The target was a bacterial four helix bundle protein, possibly one domain of it: MHQNLHAWQLSMDLAVEIYRLTERFPSGELYGLKAQMRRAAVSVPSNIAEGAGRASKAEFKRFIAIACGSLSELETQLLLSQRLNFLRDIDEPLKTIRSIFNLLSGLRNSLN

The starting design was a 71-residue minibinder: MTEDDLTEEEKEEKREELKEKVEEAKKAIREGKGPEEAANKVLADISKYLLLVGDPEGMLKIADEIIEALQ

Here is the predicted structure of the unmutated complex.
Amino acid sequence: MHQNLHAWQLSMDLAVEIYRLTERFPSGELYGLKAQMRRAAVSVPSNIAEGAGRASKAEFKRFIAIACGSLSELETQLLLSQRLNFLRDIDEPLKTIRSIFNLLSGLRNSLN
Amino acid sequence: MTEDDLTEEEKEEKREELKEKVEEAKKAIREGKGPEEAANKVLADISKYLLLVGDPEGMLKIADEIIEALQ
């Protein structure tokens, strides 16, 4: 519980911040980036919690892998947002993403 | 389906659905009936409802209630 709870909390904080960062993105047109980033950000805590609710360690690890994939997608989208001048400073969310990767790696290893 | 696909009435209906799930989880936690499982299920629901309704600050507040109940 403790390790997955910490990963969930930090990933939820990230999702909230992504909602704030994307609030003024152009809606719906260029790349659909606002909607895609929000979906990727929400997927991270969702899969952590879903996996933690499973009885099988193998299933939990599979959900962690999905969460990591969403986190990588979000990282790419943040970099793209900066290139498109939708965002200027993305250092804090990127730092948070690395912290969540580290937590998820530790969590996955604890299930061996 | 995202918050852009729902009317304000539909969003309110989803908020009420989540509220019921949260109360069920809090009861299970208080009674010690699978508290970790109950918490994890509703935390997953909170994450999914954020996409449907928006309101990230509200969702975080609800999540804090569940985490506090576990302590």

The site was mostly helical, with the target's W8, M12, V16, Y19 and V42 offering nonpolar surface and its R38 and E50 offering charges. The binder covered it with its second and third helices and a loop near its N-terminus. All structures and binding effects here were computed rather than measured, so experiments could show something different. Each trial modified the best design so far, the incumbent.

## Trial 1: positions 2, 44 and 50

Together, T to D at position 2, A to V at position 44 and L to G at position 50 left predicted binding about unchanged, and the incumbent stayed. Glycine gave up leucine's packing against target M12, Y19 and V42, along with a backbone hydrogen bond to Y19. Valine kept target A49 and reached E50, while the loop aspartate only grazed target A35. Gains and losses may have cancelled.

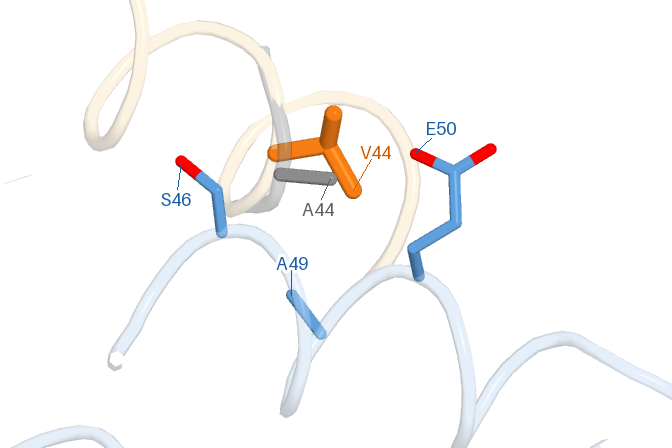
A to V at position 44 near target S46, A49 and E50, with the old side chain gray, the new one orange and target residues blue. Dashes in these pictures mark polar contacts in a single prediction; the discussion ignores those that don't recur across predictions.

## Trial 2: position 46

Swapping I to R at position 46 made a far weaker predicted binder. This second-helix isoleucine had only brushed target M12. The variant could not be placed reliably on the target, so its contacts were unknown, though a long, charged side chain may have been hard to accommodate beside that nonpolar patch.

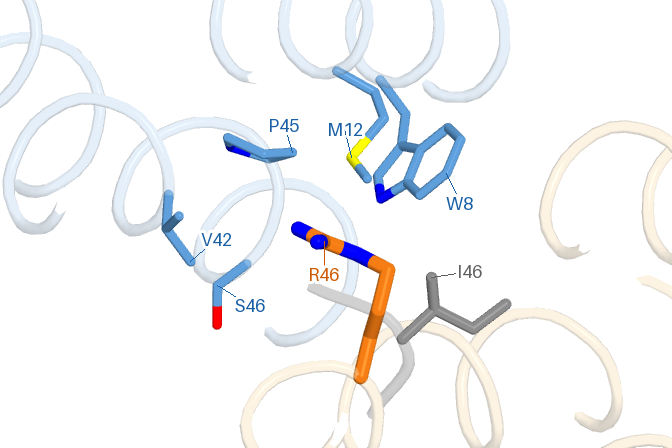
I to R at position 46, overlaid on the earlier design's pose, with target W8, M12 and V42.

## Trial 3: positions 43, 56 and 63

With L to M at position 43, P to V at position 56 and A to S at position 63, estimated affinity was higher than the incumbent's, and all three were carried forward. The flexible methionine kept target W8 and added L5. In the third helix, valine retained proline's contacts with target V16 and Y19, and serine stayed against target W8. Binder M59 also gained target M12. Broader packing or a more regular helix without proline could have helped, but no substitution was tested alone.

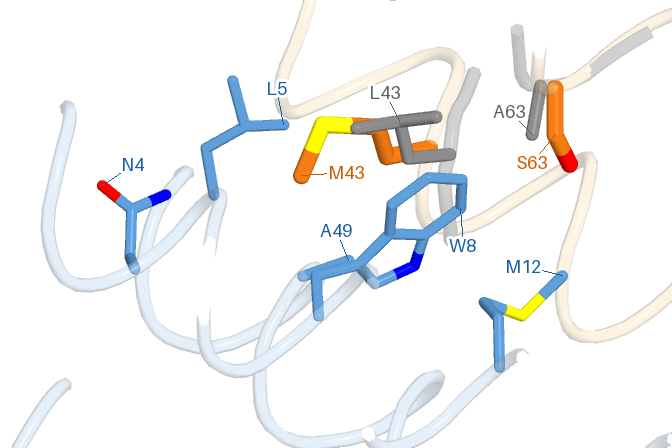
L to M at position 43 and A to S at position 63, with target L5, W8 and M12.

## Trial 4: position 52

The variant with L to M at position 52 was expected to bind far more weakly than the incumbent. Neither side chain at this second-helix position made lasting contact with the target. However, binder M43, L51 and M59 lost their packing on target L5, R39 and M12, respectively, suggesting that leucine had supported the binding face indirectly.

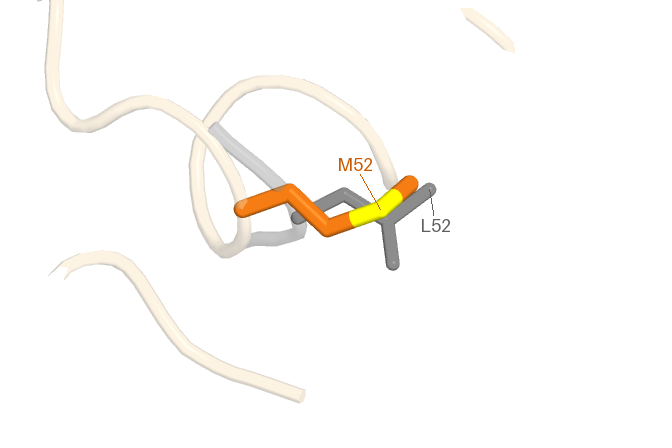
L to M at position 52, with no target residue near enough to draw.

## Trial 5: positions 2, 15 and 44

For T to E at position 2, R to E at position 15 and A to F at position 44, the predicted change in binding was a large decrease. Phenylalanine lay against target E50 instead of A49, position 2 lost its light touch on target R39, and position 15, in the first helix, remained off the interface. The salt bridge from binder E3 to target R38 also disappeared. Either bulk at 44 or the added negative charge could have been responsible.

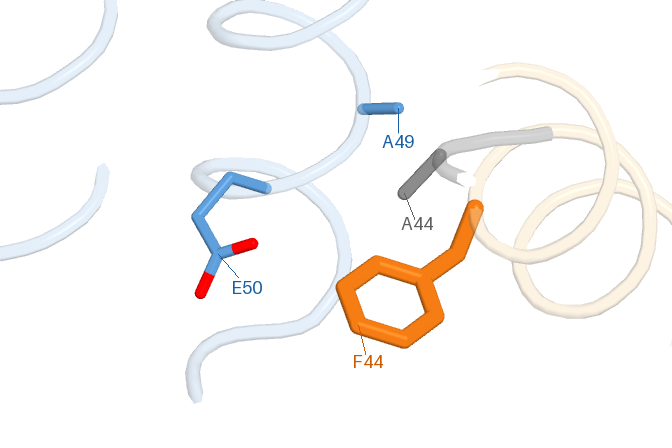
A to F at position 44, with target A49 and E50.

## Trial 6: position 48

Changing K to R at position 48 left a much weaker binder in the prediction. The second-helix lysine had formed a salt bridge with target E50, which arginine scarcely contacted, and binder M59 came away from target M12. Since the charge was conserved, the broader, flat end of arginine may have fitted less readily.

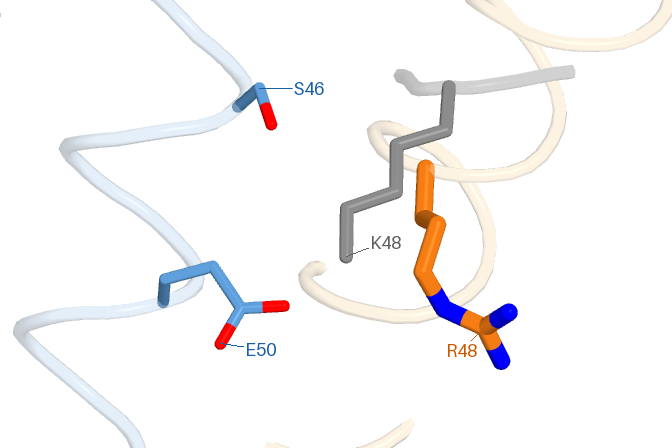
K to R at position 48, with target S46 and E50.

## Trial 7: position 2

With T to G at position 2, affinity was estimated to be far below the incumbent's. Threonine's marginal contact with target R39 vanished, as did the packing of binder L51 on that arginine. Glycine may have loosened the loop, but these small contact changes did not explain so large a drop.

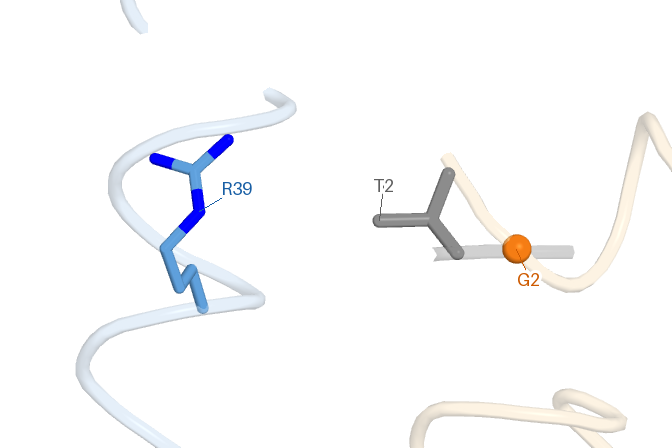
T to G at position 2, with target R39.

## Trial 8: positions 48, 52 and 59

A variant combining K to R at position 48, L to K at position 52 and M to A at position 59 was expected to bind more weakly than the incumbent. The short alanine hardly reached target M12, where methionine had packed, and position 52 still made no steady contact. Arginine did keep the bridge to target E50 this time, and binder E57 gained one to target R20. Lost packing, including on target R39, P45 and A49, may have outweighed those charge pairs.

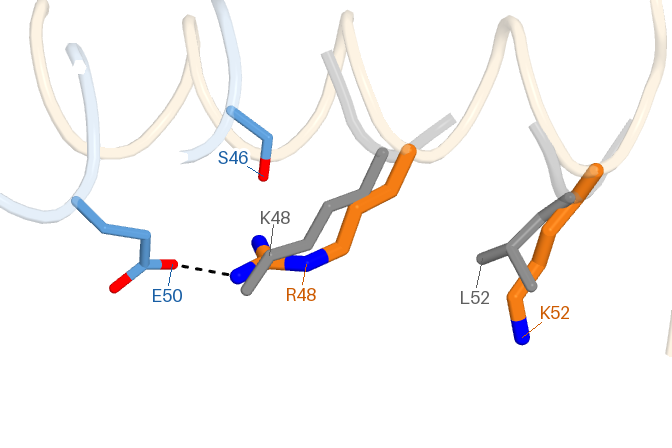
K to R at position 48 and L to K at position 52, with target S46 and E50.

## Trial 9: position 62

For I to Y at position 62, the computed change in binding was an increase, and this variant became the incumbent. Neither residue at this third-helix position held a contact with the target, so the interface offered no explanation. An effect on the binder's own fold was one possibility.

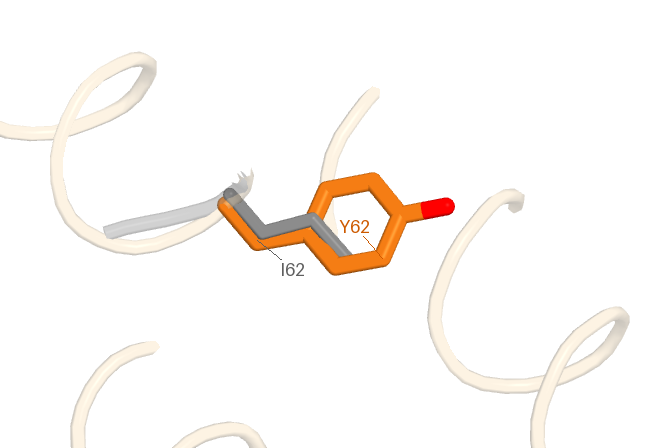
I to Y at position 62, with no target residue within drawing range.

## Trial 10: position 40

Substituting N to W at position 40 gave a stronger predicted binder, which became the new incumbent. In the second helix, asparagine had hydrogen bonded to target N4 and rested against A52. Tryptophan spread across target M1, N4, L5, W8, A49, A52 and G53. The small alanines and glycine probably left room for its broad ring, whose packing appeared to more than repay the lost hydrogen bond.

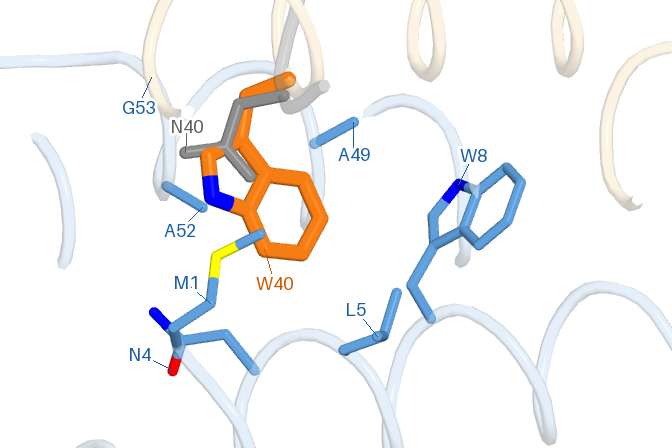
N to W at position 40, with target M1, N4, L5, W8, A49, A52 and G53.

## Trial 11: position 47

The estimated affinity with S to W at position 47 was far lower than the incumbent's. This second-helix serine had hydrogen bonded to target W8 and nestled against P45 and S46. Tryptophan touched all three and added target M12, A15 and V42, but lost the hydrogen bond. Binder M43, K48 and L51 each lost packing, as though the ring had wedged apart an already close fit.

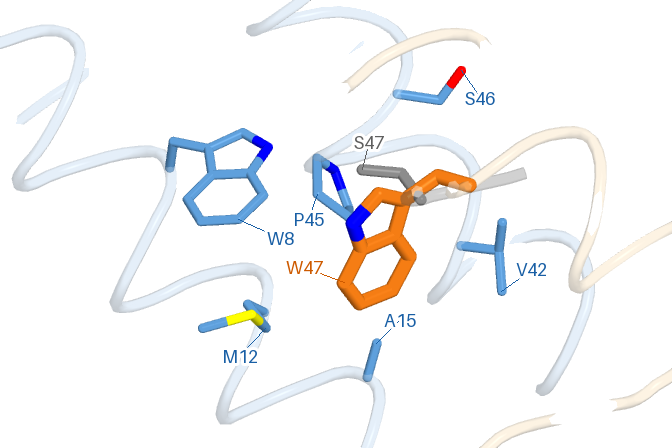
S to W at position 47, with target W8, M12, A15, V42, P45 and S46.

## Trial 12: position 3

The variant carrying E to L at position 3 was expected to show much weaker binding than the incumbent. The loop glutamate had paired with target R38, whereas the uncharged leucine found no steady partner. No other contact changed, which pointed to that salt bridge as an important anchor.

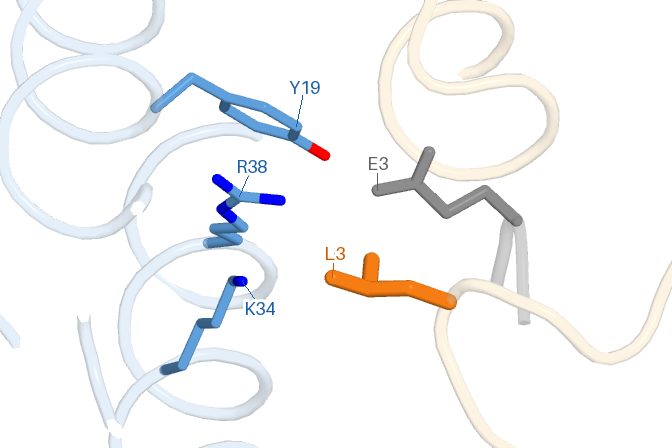
E to L at position 3, with target Y19, K34 and R38.

## Trial 13: position 48

The modelled effect of K to Y at position 48 was a large decrease in binding. Lysine had lain against target S46 while bridging to E50, and tyrosine did neither. Binder L51 and M59 also slipped off target R39 and M12. Taken with the arginine variants, this suggested a preference for both positive charge and a slender side chain.

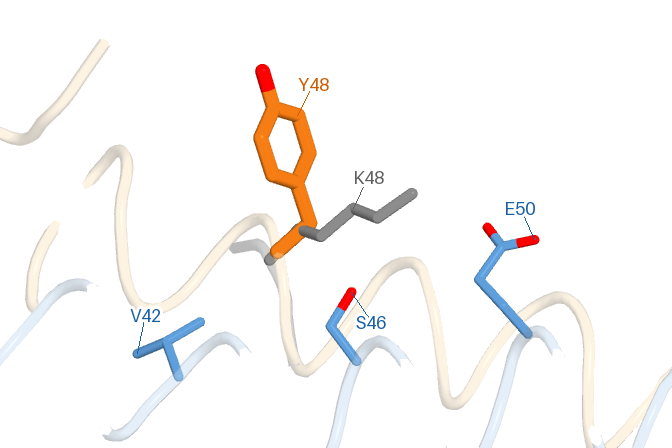
K to Y at position 48, with target V42, S46 and E50.

## Trial 14: position 51

Swapping L to F at position 51 was predicted to leave a far weaker binder. This second-helix leucine had packed against target R39 and V42, and phenylalanine kept both while adding R38. The contacts did not account for the loss, although a rigid ring may have matched the surface less well.

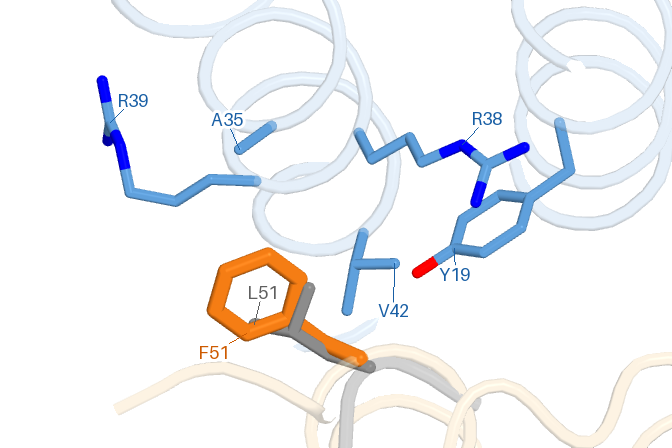
L to F at position 51, with target R38, R39 and V42.

## Trial 15: positions 51, 59 and 63

With L to V at position 51, M to L at position 59 and S to I at position 63, computed affinity fell far below the incumbent's. The shorter valine kept target V42 but lost R39, and leucine missed target M12, which methionine had reached. Isoleucine stayed on target W8 and added M12, apparently without compensating. Reduced reach at 51 and 59 was a plausible cause, but the three effects could not be separated.

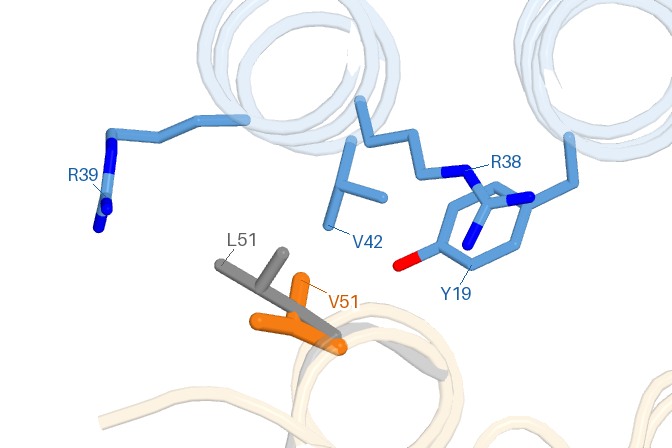
L to V at position 51, with target Y19, R38, R39 and V42.

## Trial 16: positions 36, 44 and 56

Combining E to L at position 36, A to E at position 44 and V to I at position 56 was expected to give far weaker binding than the incumbent's. Position 36 stayed on target M1, and isoleucine kept target V16 but lost Y19. Where alanine had packed against target E50, glutamate brought a like charge, and binder K48 lost its bridge to that residue. Repulsion was a likely contributor, though it was not isolated.

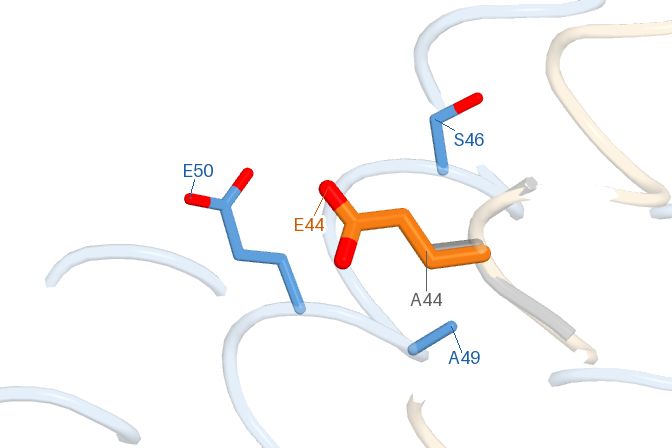
A to E at position 44, with target S46, A49 and E50.

## The final design

The best design came from trial 10 and was predicted to bind far more strongly than the start, with a confidently modelled interface. Its new residues were W40, M43, V56, Y62 and S63.

Its sequence was: MTEDDLTEEEKEEKREELKEKVEEAKKAIREGKGPEEAAWKVMADISKYLLLVGDVEGMLKYSDEIIEALQ

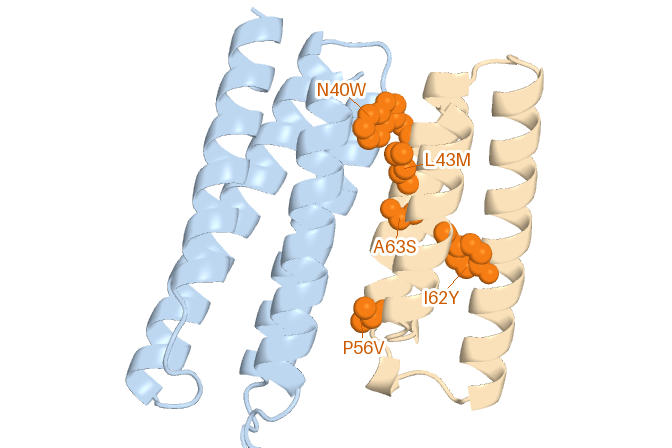
The final complex, with the target pale blue, the binder pale orange and side chains that differ from the start as orange spheres.

The predictions favored a large aromatic at binder position 40, spanning the target's N-terminal residues and the patch around its A52. They also favored a small hydrogen-bonding serine at 47 against target W8, leucine at 51 against target R39 and V42, and two salt bridges, from binder E3 to target R38 and from binder K48 to target E50. Binder M43, V56 and M59 supplied nonpolar packing over target L5, W8, M12, V16 and Y19, though their individual worth was untested. At or beyond the edge of the interface, the binder's T2, L52 and Y62 were preferred for less clear reasons.

The predictions argued against arginine at 46, aromatic bulk at 47 or 51, and replacing either salt-bridging residue, even with the same charge at 48. Less certainly, they also disfavored a bulky or acidic side chain at 44. Extra contact seemed to pay only where the target had room for it and the existing anchors stayed in place.